The target was a YdhG-like domain-containing protein with this sequence: MPSKKPANIDEYIADFPAETQALLEQMRATIKNAVPDAHETISYGMPAFKLNSVSIWFAAYKKHIGLYPMYGMDKFKDEMEQYRGKGTKDTLQFTYDKPLPLELIAKIVKYKMEKGQS

The starting design was a 72-residue minibinder: DEEEEEEEADDEPLALLFAIDEYIAEKGVKNISKKTLRSFLRIYRKLAKSKSKMVKEIAKEALEKLLKLIAQ

Predicted starting complex, target first:
Amino acid sequence: MPSKKPANIDEYIADFPAETQALLEQMRATIKNAVPDAHETISYGMPAFKLNSVSIWFAAYKKHIGLYPMYGMDKFKDEMEQYRGKGTKDTLQFTYDKPLPLELIAKIVKYKMEKGQS
Amino acid sequence: DEEEEEEEADDEPLALLFAIDEYIAEKGVKNISKKTLRSFLRIYRKLAKSKSKMVKEIAKEALEKLLKLIAQ
């Protein structure tokens, strides 16, 4: 990761190869459509969506896109299991060799952001 | 390079850090015990010494943010 912090998600995405940019845009759009009231921003140098006190980050790595924190998501435990890396309990990892599970992502982020509002 | 350790960049340390950050935002720093806050600071300080440049820099930022919140 470059040491320079992007000012917005567009700048973050622009530093990646085109294939990765497309996946990042899919993730961004899915979260935005699922939780339209969430504020998109850059937090800790990576894309984040925030609503009240709840935050979700995503970032591209060499072999996957990570989505976190996904702590306390027992309702979706079985659906999420295939996206847990070994030894990770709060991260979902989406490897580049498969399409993003956009319907699952939408359900998870909507659930998380709606629970944080209460 | 190719078979050298994947940057362990490591979703686990970042996810932990982000979960702590979210918890602090949810509860408010004034509603978290000093014992728990010391534990969070210890975790952030350890992560700020990470071999991963990404983890190190994010942890330093999170540590500075938490120290400011405690000082308010």

All structures and binding effects here were computed, and would need experiments to confirm them.

The first candidate was A15->K/E22->A/A25->T/K65->L. On binder helix 1, A15 rested against target Y68 and D90, and A25 grazed S53. Binder E22 touched target V54, hydrogen-bonded to the S55 backbone and formed a salt bridge with K112. On helix 3, K65 sat near the target's like-charged K50. Predicted association was disfavored relative to the starting design, which remained the baseline. K15 shifted to target T88 and T91, T25 met S53, and L65 brushed Y44. A22 lost the glutamate's polar bonds, one plausible cost.

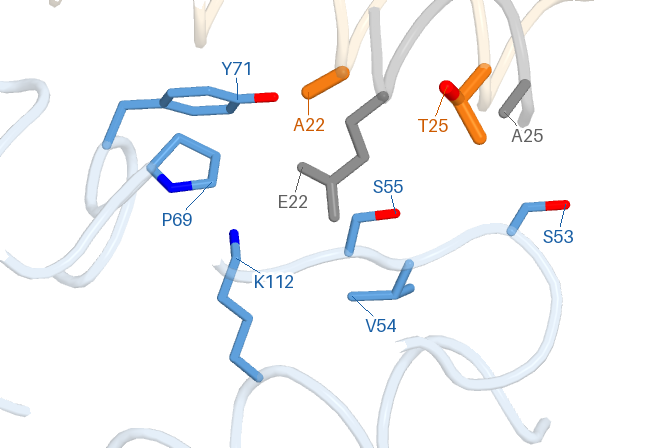
E22->A/A25->T near target S53, S55 and K112, with old side chains gray, new ones orange and target residues blue. In every panel, a dashed line is a polar contact in that particular model; some don't hold up in repeat predictions, and the text doesn't count them.

Next came A9->V/A15->S/F18->L/A19->M. Binder loop residue A9 touched target Y61. Along helix 1, A15 met target Y68 and D90, F18 lay among Y44, M46, W57, Y68 and P69, and A19 grazed P69. Of the two designs, the better predicted binder was the variant, which became the baseline. S15 hydrogen-bonded to target T91 and the D90 backbone, and M19 reached P69, Y71 and D90. V9 kept target Y61, L18 kept most of the aromatic patch, and binder E12 gained bonds to the K89 and D90 backbone. A closer grip on that target loop probably helped, though no swap was isolated.

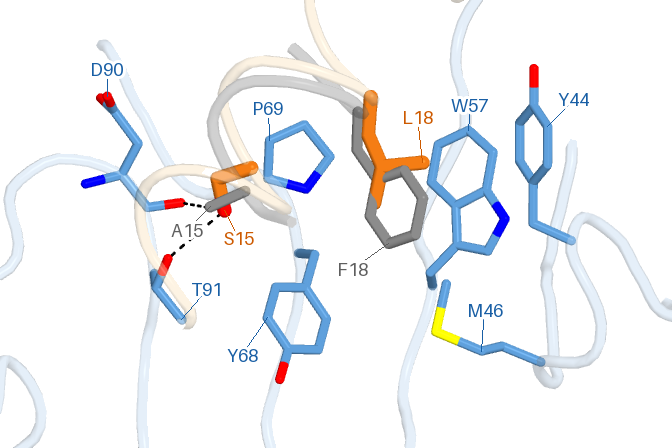
F18->L/A15->S beside target Y44, W57, Y68, D90 and T91.

I58->T changed a helix 3 residue that touched target Y44 and M46. Under this swap, the modelled interface became stronger, and it was carried forward. T58 kept only target Y44, while binder E12 gained a bond to the T91 backbone and binder E22 met W57. The smaller side chain may have let helix 1 settle better.

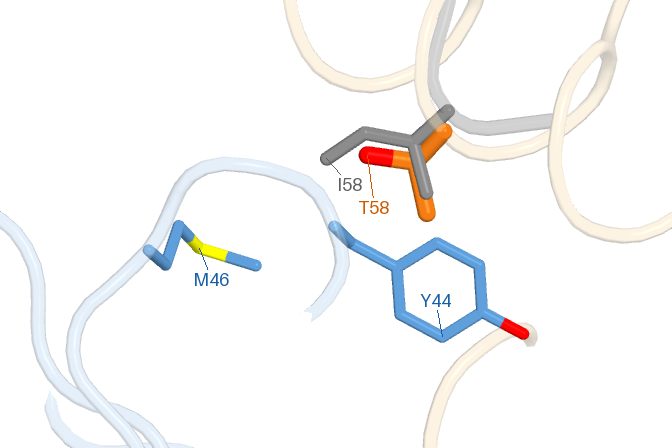
I58->T beside target Y44 and M46.

The candidate D11->E/L18->F/M19->A/A62->M altered an aspartate on helix 1 that hydrogen-bonded to target H64, Y68, Q93 and T91. L18 occupied the aromatic patch, M19 covered target P69, Y71 and D90, and A62 on helix 3 touched Y44. Predicted affinity went down sharply. E11 kept most of the bonds, and M62 still met target Y44, but F18 lacked that contact and A19 retained only Y71. Thinner packing along helix 1 may have contributed.

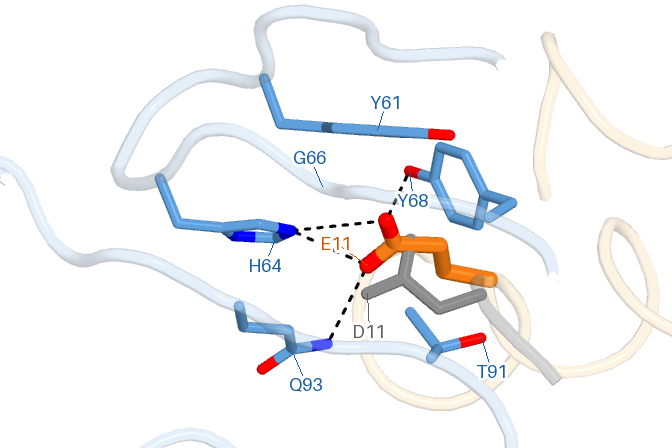
D11->E among target H64, Y68, T91 and Q93.

In E22->S/A25->P/E26->A/K65->N, the main contact at stake was binder E22, bonded to target S55, Y71 and K112. A25 and E26 only skimmed target S53, and K65 skimmed Y44. With these swaps, the binder was predicted to bind more loosely. All four new residues made just glancing contact. Serine was probably too short to replace the glutamate, and proline may have strained the helix.

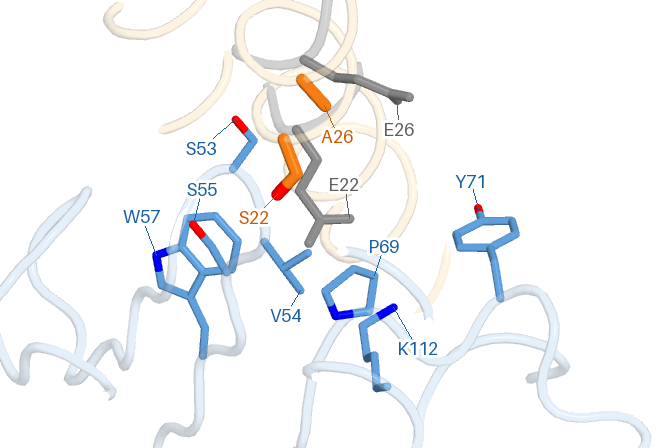
E22->S/E26->A near target S53, S55, Y71 and K112.

D11->W/S15->T/T58->V/E61->W involved both contacting helices. D11 bonded to target H64, Y68 and Q93, and S15 to D90 and T91. T58 and E61 leaned on target Y44, with E61 also salt-bridged to K5. The computed result for binding was a large loss relative to the baseline. No reliable complex emerged, so the new contacts were unknown. Tryptophan could plausibly have crowded the polar site around position 11.

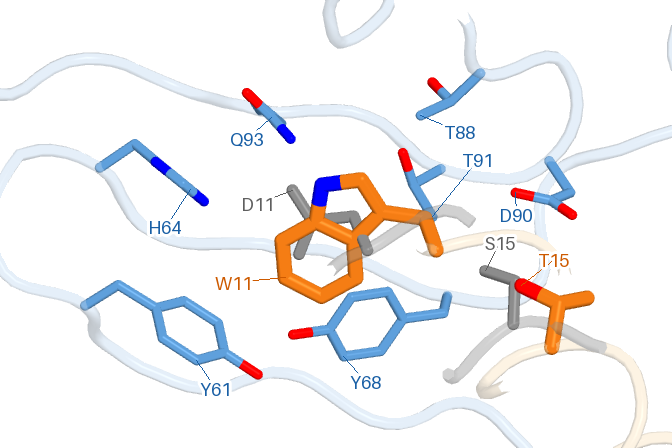
D11->W/S15->T with target H64, Y68, D90, T91 and Q93.

Then came V9->L/E22->F/K53->L/A62->L. Binder V9 touched target Y61, E22 held its polar partners, K53 on helix 3 grazed target M1, and A62 met Y44. Predicted association was strongly disfavored relative to the baseline. The binder could not be placed with confidence. Phenylalanine cannot form a salt bridge with target K112, which may explain part of the loss.

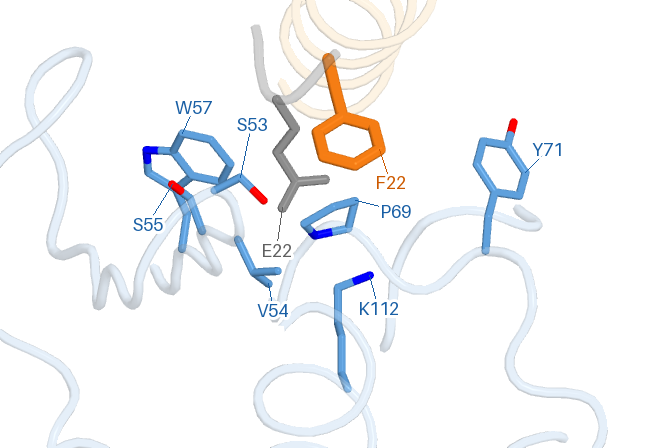
E22->F near target S55, W57, Y71 and K112.

V9->F/D11->E/A25->F/Y44->L changed the residues facing target Y61, the H64 site and S53, plus the binder's own Y44, on helix 2 and without lasting target contact. Of the two designs, the baseline was expected to bind better. F9 lost target Y61, E11 kept the hydrogen bonds, and F25 lay against S53. Binder L18 and E22 also slipped off target P69 and W57, respectively, so lost packing may have outweighed the gains.

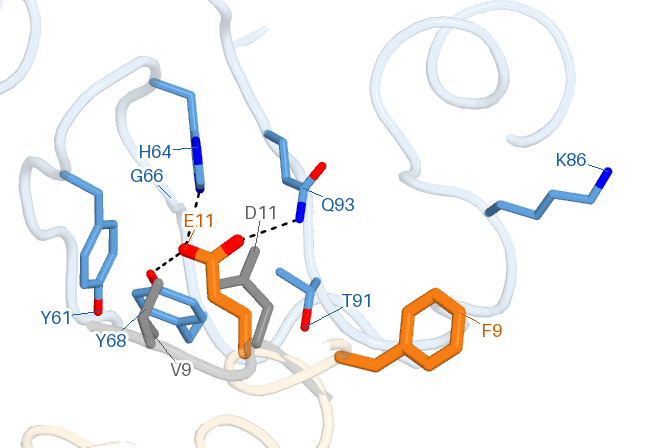
D11->E/V9->F with target Y61, H64, Y68 and Q93.

The single swap L14->I reshaped a helix 1 residue resting on target M46 and Y68. The modelled interface became weaker. I14 kept both partners, but binder D11 lost its backbone bond to target T91, and binder E8 lost Y61 and K62. Isoleucine branches closer to the backbone and may have nudged the helix out of position.

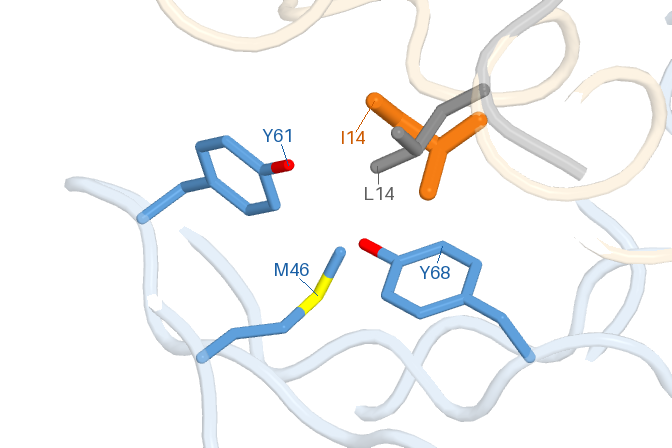
L14->I beside target M46, Y61 and Y68.

D11->E/L18->W/E26->T/E61->Q involved D11's hydrogen bonds, L18's place in the aromatic patch, E26's light touch on target S53 and E61's salt bridge to target K5. Predicted affinity fell steeply. There was no dependable binding arrangement to inspect. Tryptophan may have been too large for the patch, and glutamine lacked the charge to complement the lysine.

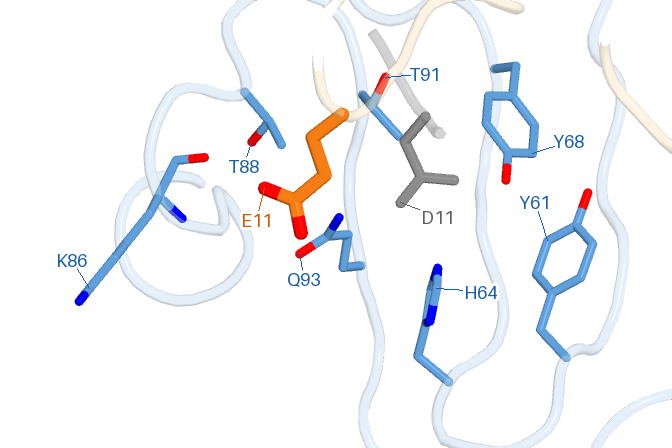
D11->E near target H64, Y68 and Q93, with the variant laid onto the baseline's pose.

The next candidate was D11->S/D21->S/E22->Y/K65->Y. Its three original acids all made hydrogen bonds from helix 1: D11 around target H64, D21 to target Y44, and E22 to target S55 and Y71. K65 merely brushed target Y44. Once swapped, the binder was expected to hold the target far more loosely. Its placement was uncertain, but removing three bonded carboxylates together offered a likely explanation.

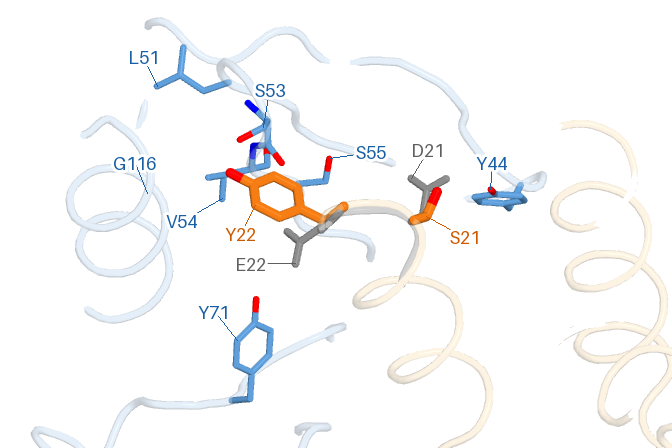
E22->Y/D21->S near target Y44, S55 and Y71, superimposed on the baseline's pose.

In E8->A/S15->E/D21->F/E22->K, binder loop residue E8 had touched target Y61 and bonded to the K62 backbone. S15 had bonded to target D90 and T91, D21 to Y44, and E22 had paired with K112. For predicted binding, the result was a large loss. No trustworthy complex was obtained. Repulsion was a reasonable suspect, since E15 would face target D90 and K22 would face target K112.

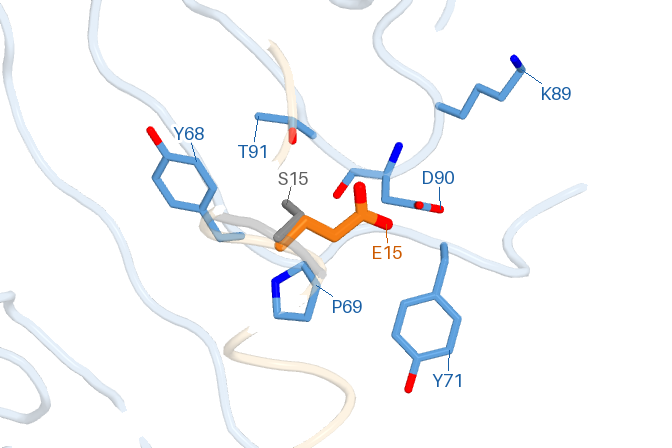
S15->E near target Y68, D90 and T91, overlaid on the baseline's pose.

L14->F/S15->L/D21->I/T58->Y replaced L14 against target M46 and Y68, S15 against D90 and T91, and both D21 and T58 against target Y44. Computed association was heavily disfavored relative to the baseline. The binding geometry remained unresolved. Added bulk may have crowded the interface, and neither L15 nor I21 could supply a side-chain hydrogen bond.

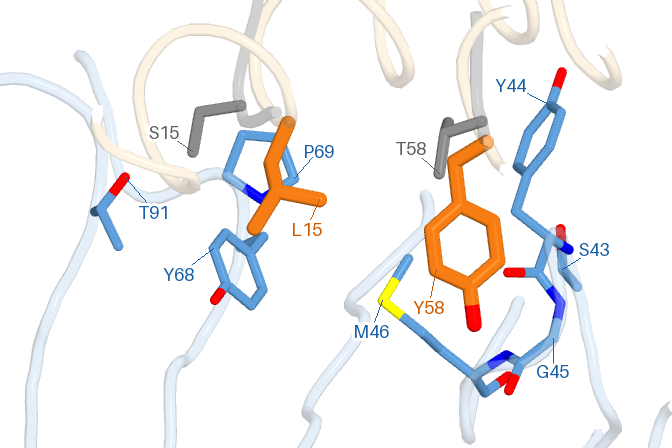
S15->L/T58->Y near target Y44, M46, Y68 and T91, placed on the baseline's pose.

With V9->Q/L18->Y/M19->Y/E26->D, the old contacts were V9 on target Y61, L18 in the aromatic patch, M19 across target P69, Y71 and D90, and E26 just reaching S53. The better predicted binder was the baseline, by far. Q9 let go of target Y61, neither new tyrosine held P69, and Y19 also lost D90. A new hydrogen bond from D26 to target S53 apparently could not compensate.

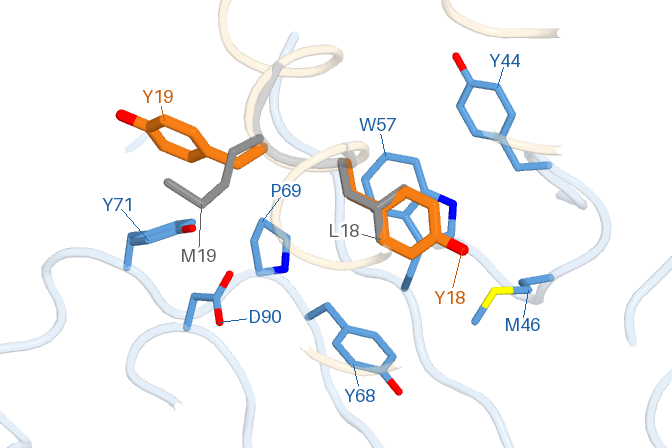
L18->Y/M19->Y among target W57, Y68, P69 and Y71.

E61->R reversed the charge of the helix 3 residue that paired with target K5 and leaned on Y44. Under this swap, the modelled interface became much weaker. R61 still touched target Y44 but put a positive charge beside K5, and binder E8 and D11 lost contacts farther away. Turning attraction into repulsion was the likely cause.

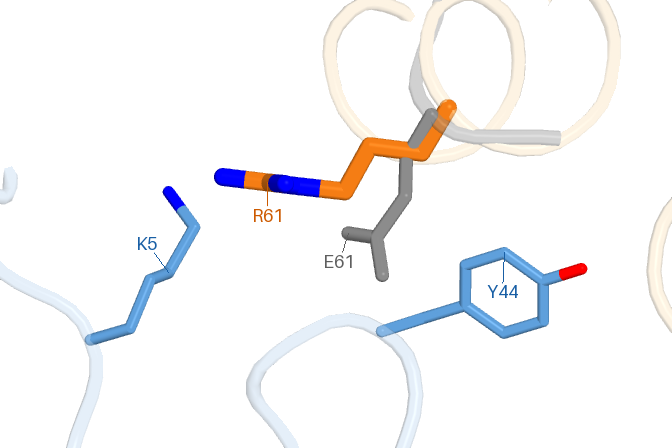
E61->R beside target K5 and Y44.

In A25->T/E26->K/M54->P/K68->N, the old A25 and E26 grazed target S53. On helix 3, M54 touched target M46 and Y61, while K68 had no regular partner. Predicted affinity went up, and this candidate became the baseline. T25 and K26 both settled against target S53, and P54 kept Y61, although binder E8 lost its contacts. Closer packing at S53 or a more rigid backbone at binder position 54 might have helped, but the swaps were not separated.

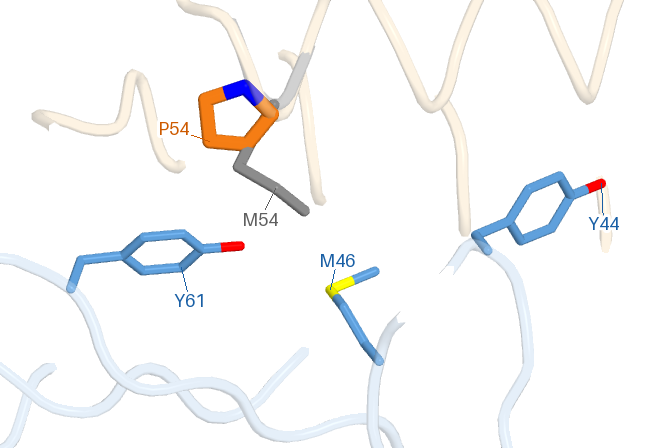
M54->P near target Y44, M46 and Y61.

E12->N replaced a helix 1 glutamate that touched target T88 and hydrogen-bonded to the backbone of K89, D90 and T91, close to D90's negative charge. With this swap, the binder was predicted to bind more loosely. N12 kept target T88 but traded those bonds for one to the K86 backbone. The glutamate's reach into the loop seemed worth more than relief from the like charge.

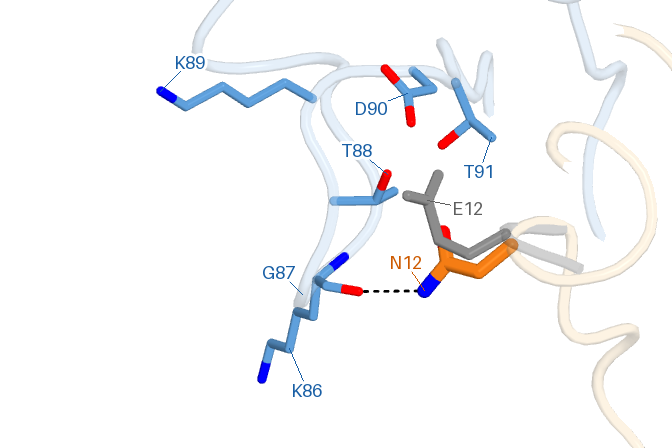
E12->N along target residues K86 through T91.

In P13->D/T25->A/K27->I/L47->Y, only T25 had a steady partner, target S53. P13 and K27 on helix 1 and L47 on helix 2 had none. The computed result for binding was approximate parity, and the baseline was kept. A25 only brushed target S53, and the others gained no lasting contact, suggesting that close packing at position 25 was dispensable here.

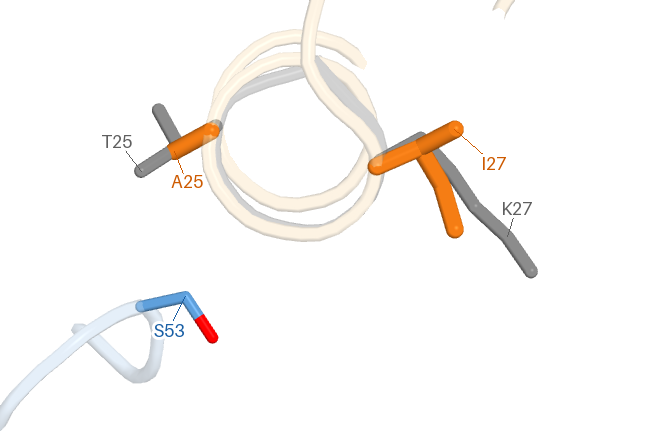
T25->A/K27->I with target S53.

The best design overall carried A9->V/A15->S/F18->L/A19->M, I58->T and A25->T/E26->K/M54->P/K68->N, and was predicted to bind far better than the start. Its sequence was: DEEEEEEEVDDEPLSLLLMIDEYITKKGVKNISKKTLRSFLRIYRKLAKSKSKPVKETAKEALEKLLNLIAQ

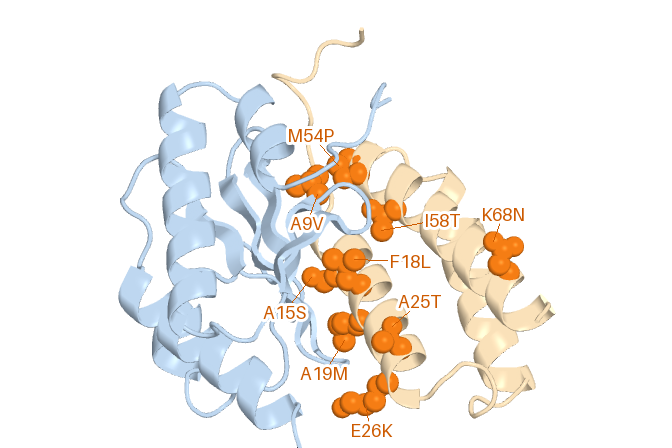
The final complex, with the target pale blue, the binder pale orange and side chains that differ from the start as orange spheres.

The predictions favored a binder whose helix 1 surrounded a hydrophobic center with polar anchors. D11 bonded to target H64, Y68 and Q93, while E12 and a small hydroxyl at S15 gripped the target loop around D90 and T91. D21 bonded to target Y44, and E22 to S55, Y71 and K112. Between these anchors, leucines at 14 and 18 and methionine at 19 suited the target's aromatic surface. Helix 3 was best with threonine at 58 and an acid at 61 facing target K5, while compact V9 and P54 covered target Y61.

The predictions argued most directly against arginine at binder position 61, isoleucine at 14 and asparagine at 12, each tested alone. Every candidate that replaced D11, D21 or E22, enlarged S15, or turned L18 into an aromatic residue was also disfavored, although those swaps always came with others.